Researcher: The target is a STAS/SEC14 domain-containing protein from Nannocystis.

Target sequence: MHLQISGALDLERTRQMLDRADQVLRETGRAYLLADLTQLSGIPHDSRRAIGEWNKTHDVTAAALYGANFAMRTVTSLLFQAVRLIGNKHFELEFARDEAAARRWIDAHRARQSGPPVDA

Starting minibinder: MSRKEIRDAKINELRSAAADAWDFIEDVLDKHGLGKDTPKAKLVAKLFKREVEALIELIREEYN

Modelled complex:
Amino acid sequence: MHLQISGALDLERTRQMLDRADQVLRETGRAYLLADLTQLSGIPHDSRRAIGEWNKTHDVTAAALYGANFAMRTVTSLLFQAVRLIGNKHFELEFARDEAAARRWIDAHRARQSGPPVDA
Amino acid sequence: MSRKEIRDAKINELRSAAADAWDFIEDVLDKHGLGKDTPKAKLVAKLFKREVEALIELIREEYN
């Protein structure tokens, strides 16, 4: 199961995504983020706060990002590194060429994790 | 567009993206109870600023 982000992520869409992530984590112990950076508008402040609050006690298992131009790829990498450092987290991050490559990477990662979920 | 205009546009894109990312990082710091004076918050800010400045310089070099 994965979370897909493209376009503007207003607070309503953000809460729906986080609720879905909670359900997936309860059911499988694993949640994957799939994000199309070519179509992503800025994330509104209230949405960023909601994600930050969620990340206080939760984490995605891994994130696969695609479509990034140089600026977005690099800044997004710095963002994820900071979040990992702040929260002492170890989720994996992949920048893929396109959506198909991102999905294949997620599928391979999920296959490696087919046993019981690993505690954060 | 001239090389200078392309360079400036890319730097502006990077600065805008970096500002949005920093706002997100601040929200995460706040949710973890890390005020600006804490060692971890200072480290995160120092590393982020340094890396963004390095990226801006790379763009300047590439388009000059």

Modeller: Every structure and every gain, loss or tie discussed here is a computed estimate, not a measurement.

Researcher: The first round puts glutamine in place of the binder's Asp27, which grazes target His45 and Arg48. Is predicted binding preserved?

Modeller: No, it's reduced. The variant's placement is uncertain, but losing a negative charge near Arg48 may be the cost.

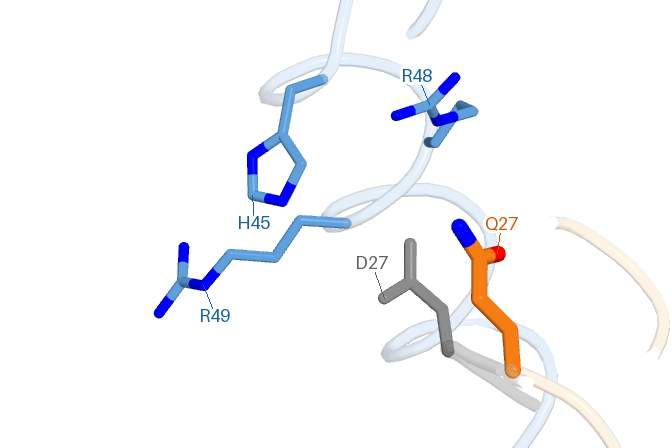
Glutamine (orange) in place of Asp27 (gray), with target His45, Arg48 and Arg49 (blue). Here and below, any dashes link polar atoms that lie close in one sampled model; the discussion ignores those that don't recur across predictions.

Researcher: Next come proline in place of Met1, which has no steady target contact, and glutamate in place of Asp23, which brushes target Arg48. Would I regret ordering that?

Modeller: Probably; predicted binding gets worse. There is no reliable structure to explain why, and neither substitution can be singled out.

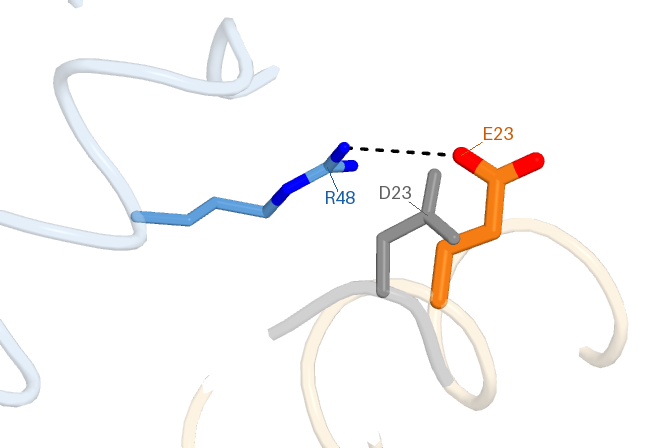
Glutamate in place of Asp23, beside target Arg48.

Researcher: What is the impact of aspartate in place of both Asn12 and Ala17? Asn12 makes no lasting contact, while Ala17 rests on target Val75.

Modeller: Computed binding strength falls sharply, and the pose is unresolved. A charge against nonpolar Val75 is a plausible cause, though position 12 may contribute.

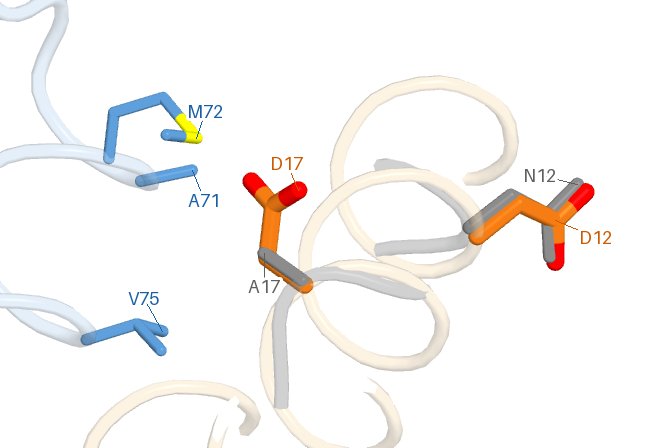
Aspartates in place of Asn12 and Ala17, overlaid on the earlier pose near target Ala71, Met72 and Val75.

Researcher: Binder Phe24 lies against target Arg48 and Leu79. Is isoleucine in its place worth pursuing?

Modeller: No, it's predicted to bind worse. Its contacts are uncertain, but a smaller, branched side chain may cover that surface less well than a ring.

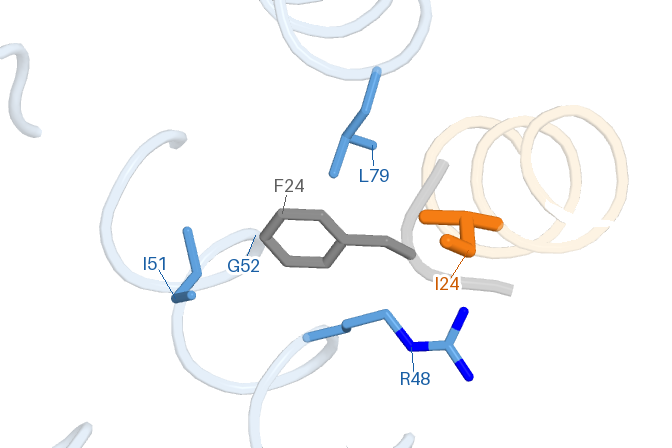
Isoleucine in place of Phe24, with target Arg48, Ile51 and Leu79.

Researcher: Binder Leu14 just reaches target Ala71 and Val75. Tell me what phenylalanine in its place does to predicted affinity.

Modeller: It lowers it. The ring may be too bulky there, though no dependable pose confirms that.

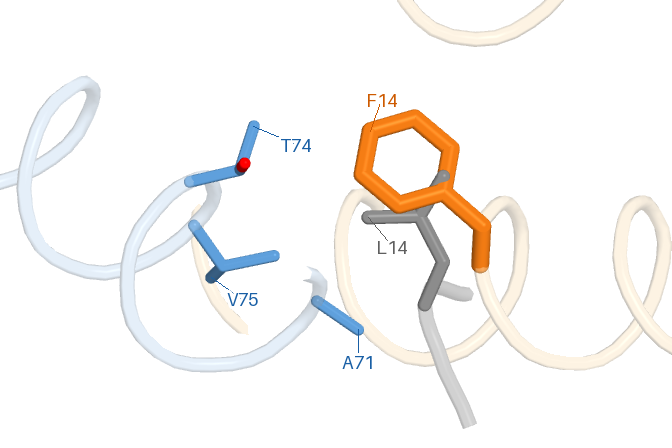
Phenylalanine in place of Leu14, with target Ala71, Thr74 and Val75.

Researcher: Take aspartate in place of that same Leu14, plus glutamate in place of Val52, which skims target Leu78. Where does that stand against the current lead?

Modeller: Behind it in predicted binding, with no clear placement. Carboxylates probably suit this nonpolar patch poorly, although their separate effects are unknown.

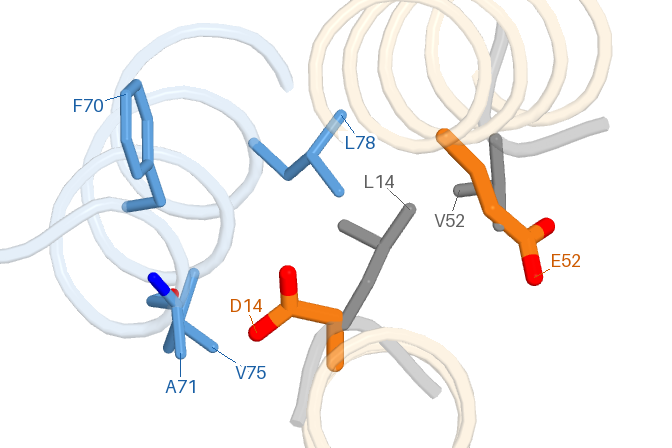
Aspartate in place of Leu14 and glutamate in place of Val52, with target Ala71, Val75 and Leu78.

Researcher: Is modelled binding preserved with only glutamate in place of Ala17, the residue against target Val75?

Modeller: No, it's reduced. The geometry is uncertain, but both variants with an acid here lose ground, suggesting that Val75 prefers a small nonpolar partner.

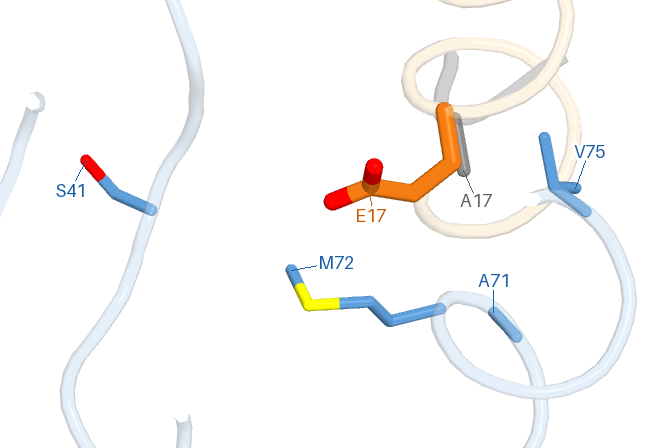
Glutamate in place of Ala17, with target Ala71, Met72 and Val75.

Researcher: Would I regret ordering phenylalanine in place of Ala21, which lightly touches target Val75 and Leu79?

Modeller: Probably; binding is expected to weaken. No trustworthy pose emerges, but there may be little room for a ring between the helices.

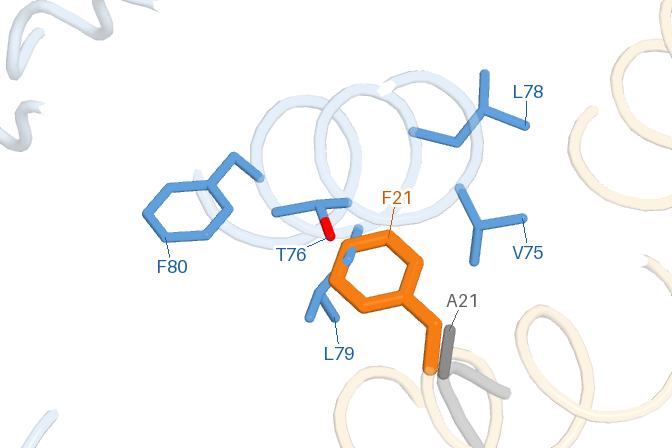
Phenylalanine in place of Ala21, overlaid on the earlier pose near target Val75, Leu78 and Leu79.

Researcher: Identify the impact of serine in place of Asp27 and phenylalanine in place of Leu43. The aspartate grazes target His45 and Arg48, the leucine target Leu85.

Modeller: Predicted binding strength decreases, so the starting design remains the current lead. Losing Asp27's charge may again matter, but the second substitution and an unsettled pose leave that open.

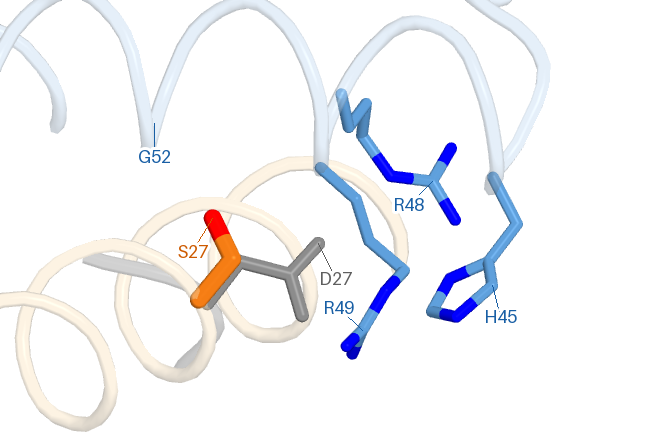
Serine in place of Asp27, overlaid on the earlier pose near target His45, Arg48 and Arg49.

Researcher: Now glutamate in place of Asp23, by target Arg48, comes with isoleucine in place of Val28, which sits on target Ile86. Is that worth pursuing?

Modeller: Yes, it's predicted to bind far better, and both substitutions carry forward. Glu23 forms a salt bridge with Arg48, and Ile28 stays against Ile86. Binder Phe24 gains target Ile43, and binder Asp27 hydrogen-bonds to target His45 and leans on Arg48, while binder Val44 loses Ile86. Longer reach and fuller packing may both help, but Glu23 also appeared in a losing pair, so credit remains unclear.

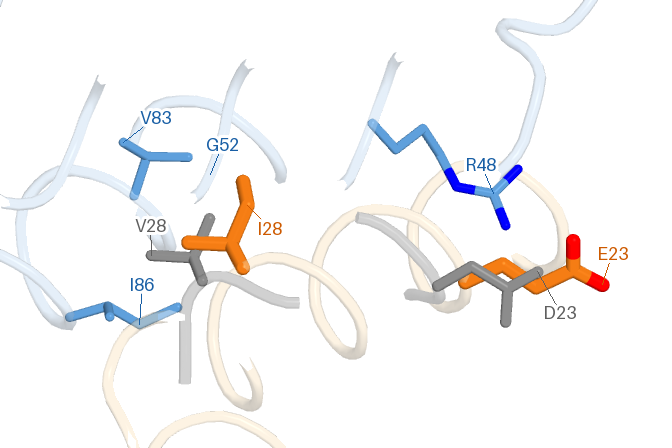
Isoleucine in place of Val28 and glutamate in place of Asp23, with target Arg48 and Ile86.

Researcher: Binder Ile25 contacts target Leu79 and Ala82, and binder Val52 skims target Leu78. What do valine in place of Ile25 and arginine in place of Val52 do to affinity?

Modeller: They lower predicted affinity greatly. Val25 keeps Ala82 but loses Leu79, while Arg52 still only skims Leu78. Binder Lys31 loses its salt bridge to target Glu53, and binder His32 leaves target Asn55. Poorer packing at 25 could be responsible, as could the new charge.

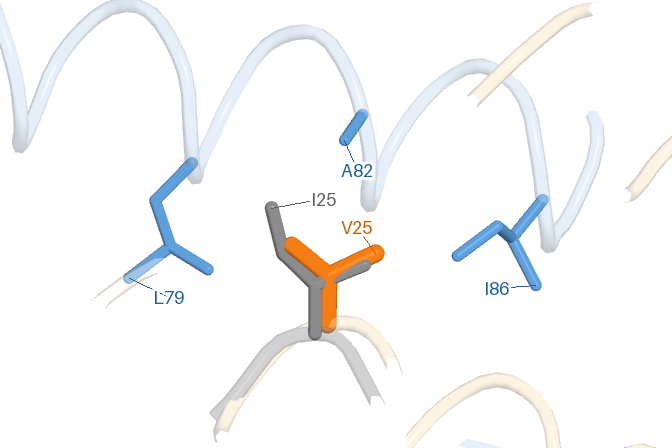
Valine in place of Ile25, with target Leu79, Ala82 and Ile86.

Researcher: Consider glutamine in place of that Ile25, with tryptophan in place of His32, which lies against target Asn55, Lys56 and Ile86. Where does this variant stand?

Modeller: Far behind the current lead in computed binding. Its contacts can't be assigned. A polar amide may suit target Leu79 and Ala82 poorly, or tryptophan may crowd its site.

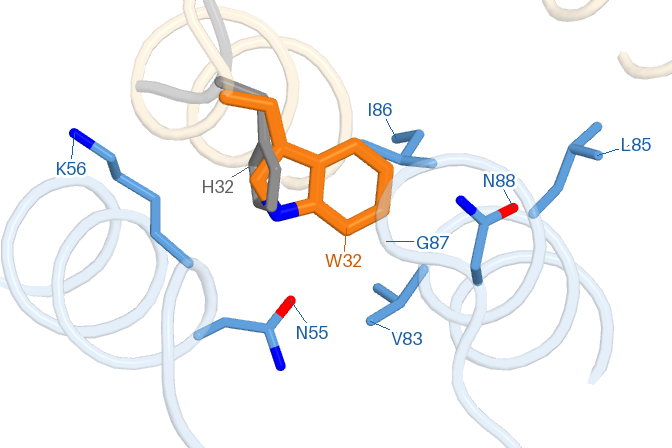
Tryptophan in place of His32, overlaid on the earlier pose near target Asn55, Lys56 and Ile86.

Researcher: Binder Lys31 touches target Arg49, Gly52 and Glu53, forming a salt bridge with the last. Is predicted binding preserved with valine in place of Lys31?

Modeller: Preserved and greatly improved, so Val31 joins the current lead. It touches the same residues, and its backbone hydrogen-bonds to target Lys56. Binder Val44 regains target Ile86, while binder Phe24 and His32 lose target Ile43 and Asn55, respectively. Removing a positive charge beside Arg49 probably helps outweigh the lost salt bridge.

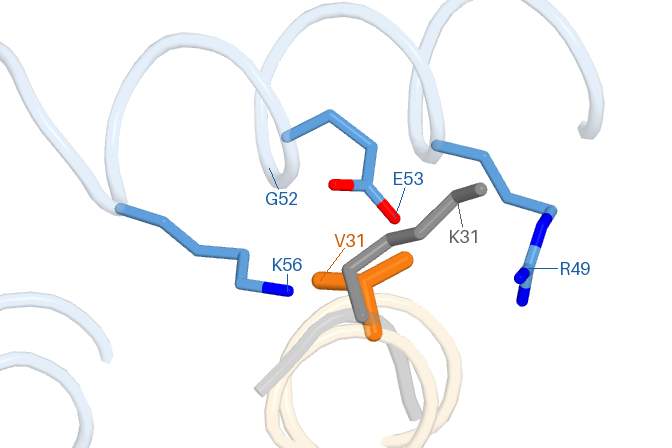
Valine in place of Lys31, with target Arg49, Gly52, Glu53 and Lys56.

Researcher: Would I regret ordering serine in place of Glu13, which hydrogen-bonds to target Asn69?

Modeller: Not really; predicted binding is about the same, and the current lead keeps Glu13. Serine makes no steady contact, while binder Val31 settles against target Lys56. The Asn69 bond seems to contribute little.

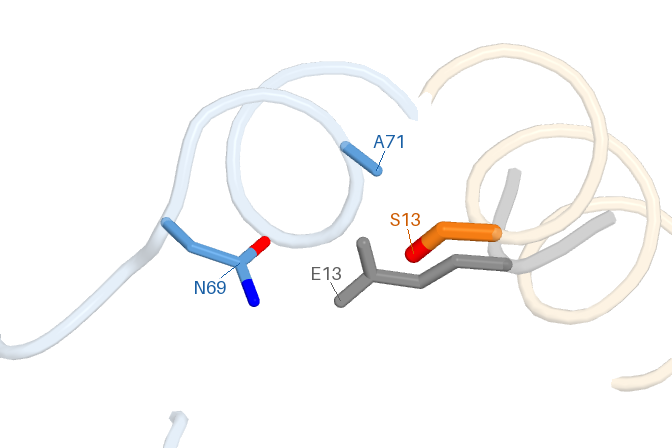
Serine in place of Glu13, with target Asn69 and Ala71.

Researcher: Identify the impact of tyrosine in place of His32 and glycine in place of Leu55. The histidine now contacts target Lys56, Ile86 and Gly87, the leucine target Phe70 and Thr74.

Modeller: Modelled binding strength increases, and both are kept. Tyr32 retains those contacts and hydrogen-bonds to the backbone of target Asn55 and Lys56. Gly55 hardly reaches Phe70, but binder Leu58 and Leu14 take up Phe70 and Thr74, respectively. Binder Glu23 loses its salt bridge. Tyrosine's bonds may drive the gain, though neither substitution is tested alone.

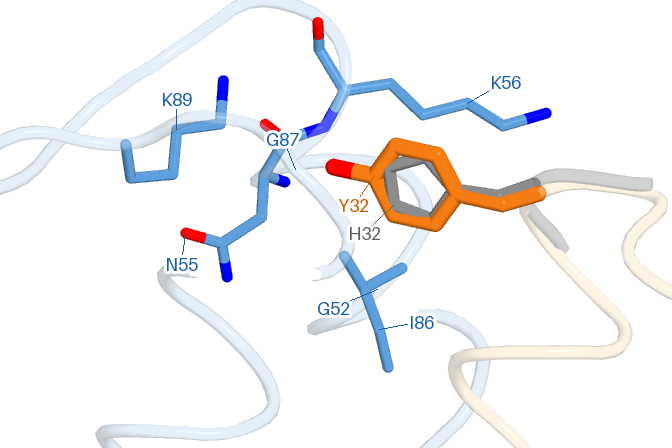
Tyrosine in place of His32, with target Asn55, Lys56, Ile86 and Gly87.

Researcher: Binder Phe24 now covers target Ile43, Arg48, Ile51 and Leu79, and binder Leu43 meets target Leu85. Is leucine in place of Phe24, with alanine in place of Leu43, worth pursuing?

Modeller: No, it's expected to bind worse. Leu24 keeps only Arg48 and Leu79, and Ala43 has no steady contact. Binder Ile25 loses Leu79, and binder Asp27 no longer rests on target Arg48 and Arg49. The smaller side chains probably leave nonpolar surface uncovered.

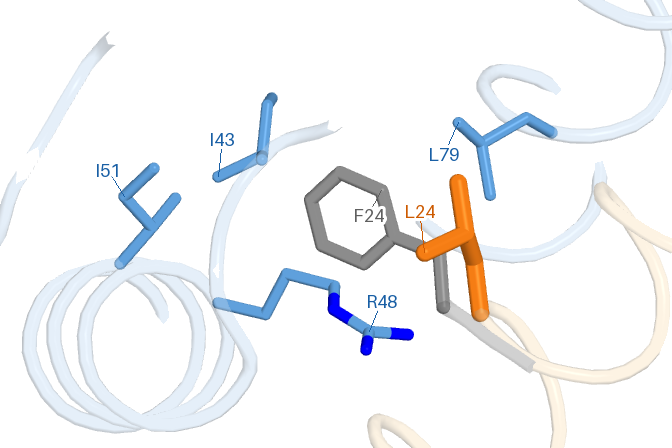
Leucine in place of Phe24, with target Ile43, Arg48, Ile51 and Leu79.

Researcher: Which design is best overall?

Modeller: The one carrying Glu23, Ile28, Val31, Tyr32 and Gly55. Its interface is confidently modelled, and it is predicted to bind far better than the start.

Final sequence: MSRKEIRDAKINELRSAAADAWEFIEDILDVYGLGKDTPKAKLVAKLFKREVEAGIELIREEYN

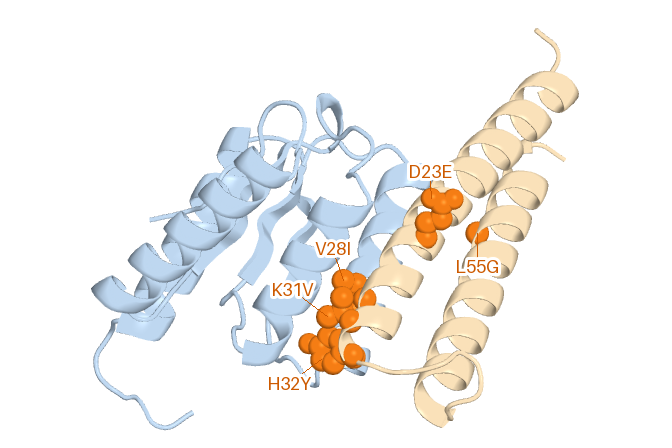
The final complex, with the target pale blue, the binder pale orange and substituted side chains as orange spheres.

Researcher: What does this target want from a binder?

Modeller: The predictions favor a largely nonpolar face on the binder's first helix: alanines at 17 and 21 against target Val75, leucine at 14, an aromatic ring at 24, and isoleucines at 25 and 28 against target Leu79 and Ile86. Alongside, they favor aspartate at 27 near target His45 and Arg48, and uncharged valine at 31, the clearest single gain. Tyrosine at 32 reaches the target backbone, though it, like Ile28, is supported only as part of a pair.

On the second helix, binder Leu43, Val44, Phe48, Leu58 and Ile59 supply nonpolar cover for target Leu85, Ile86, Leu78 and Phe70. The predictions argue against acids facing Val75, rings at 14 or 21, smaller side chains at 24 and probably 25, and a positive charge beside target Arg49.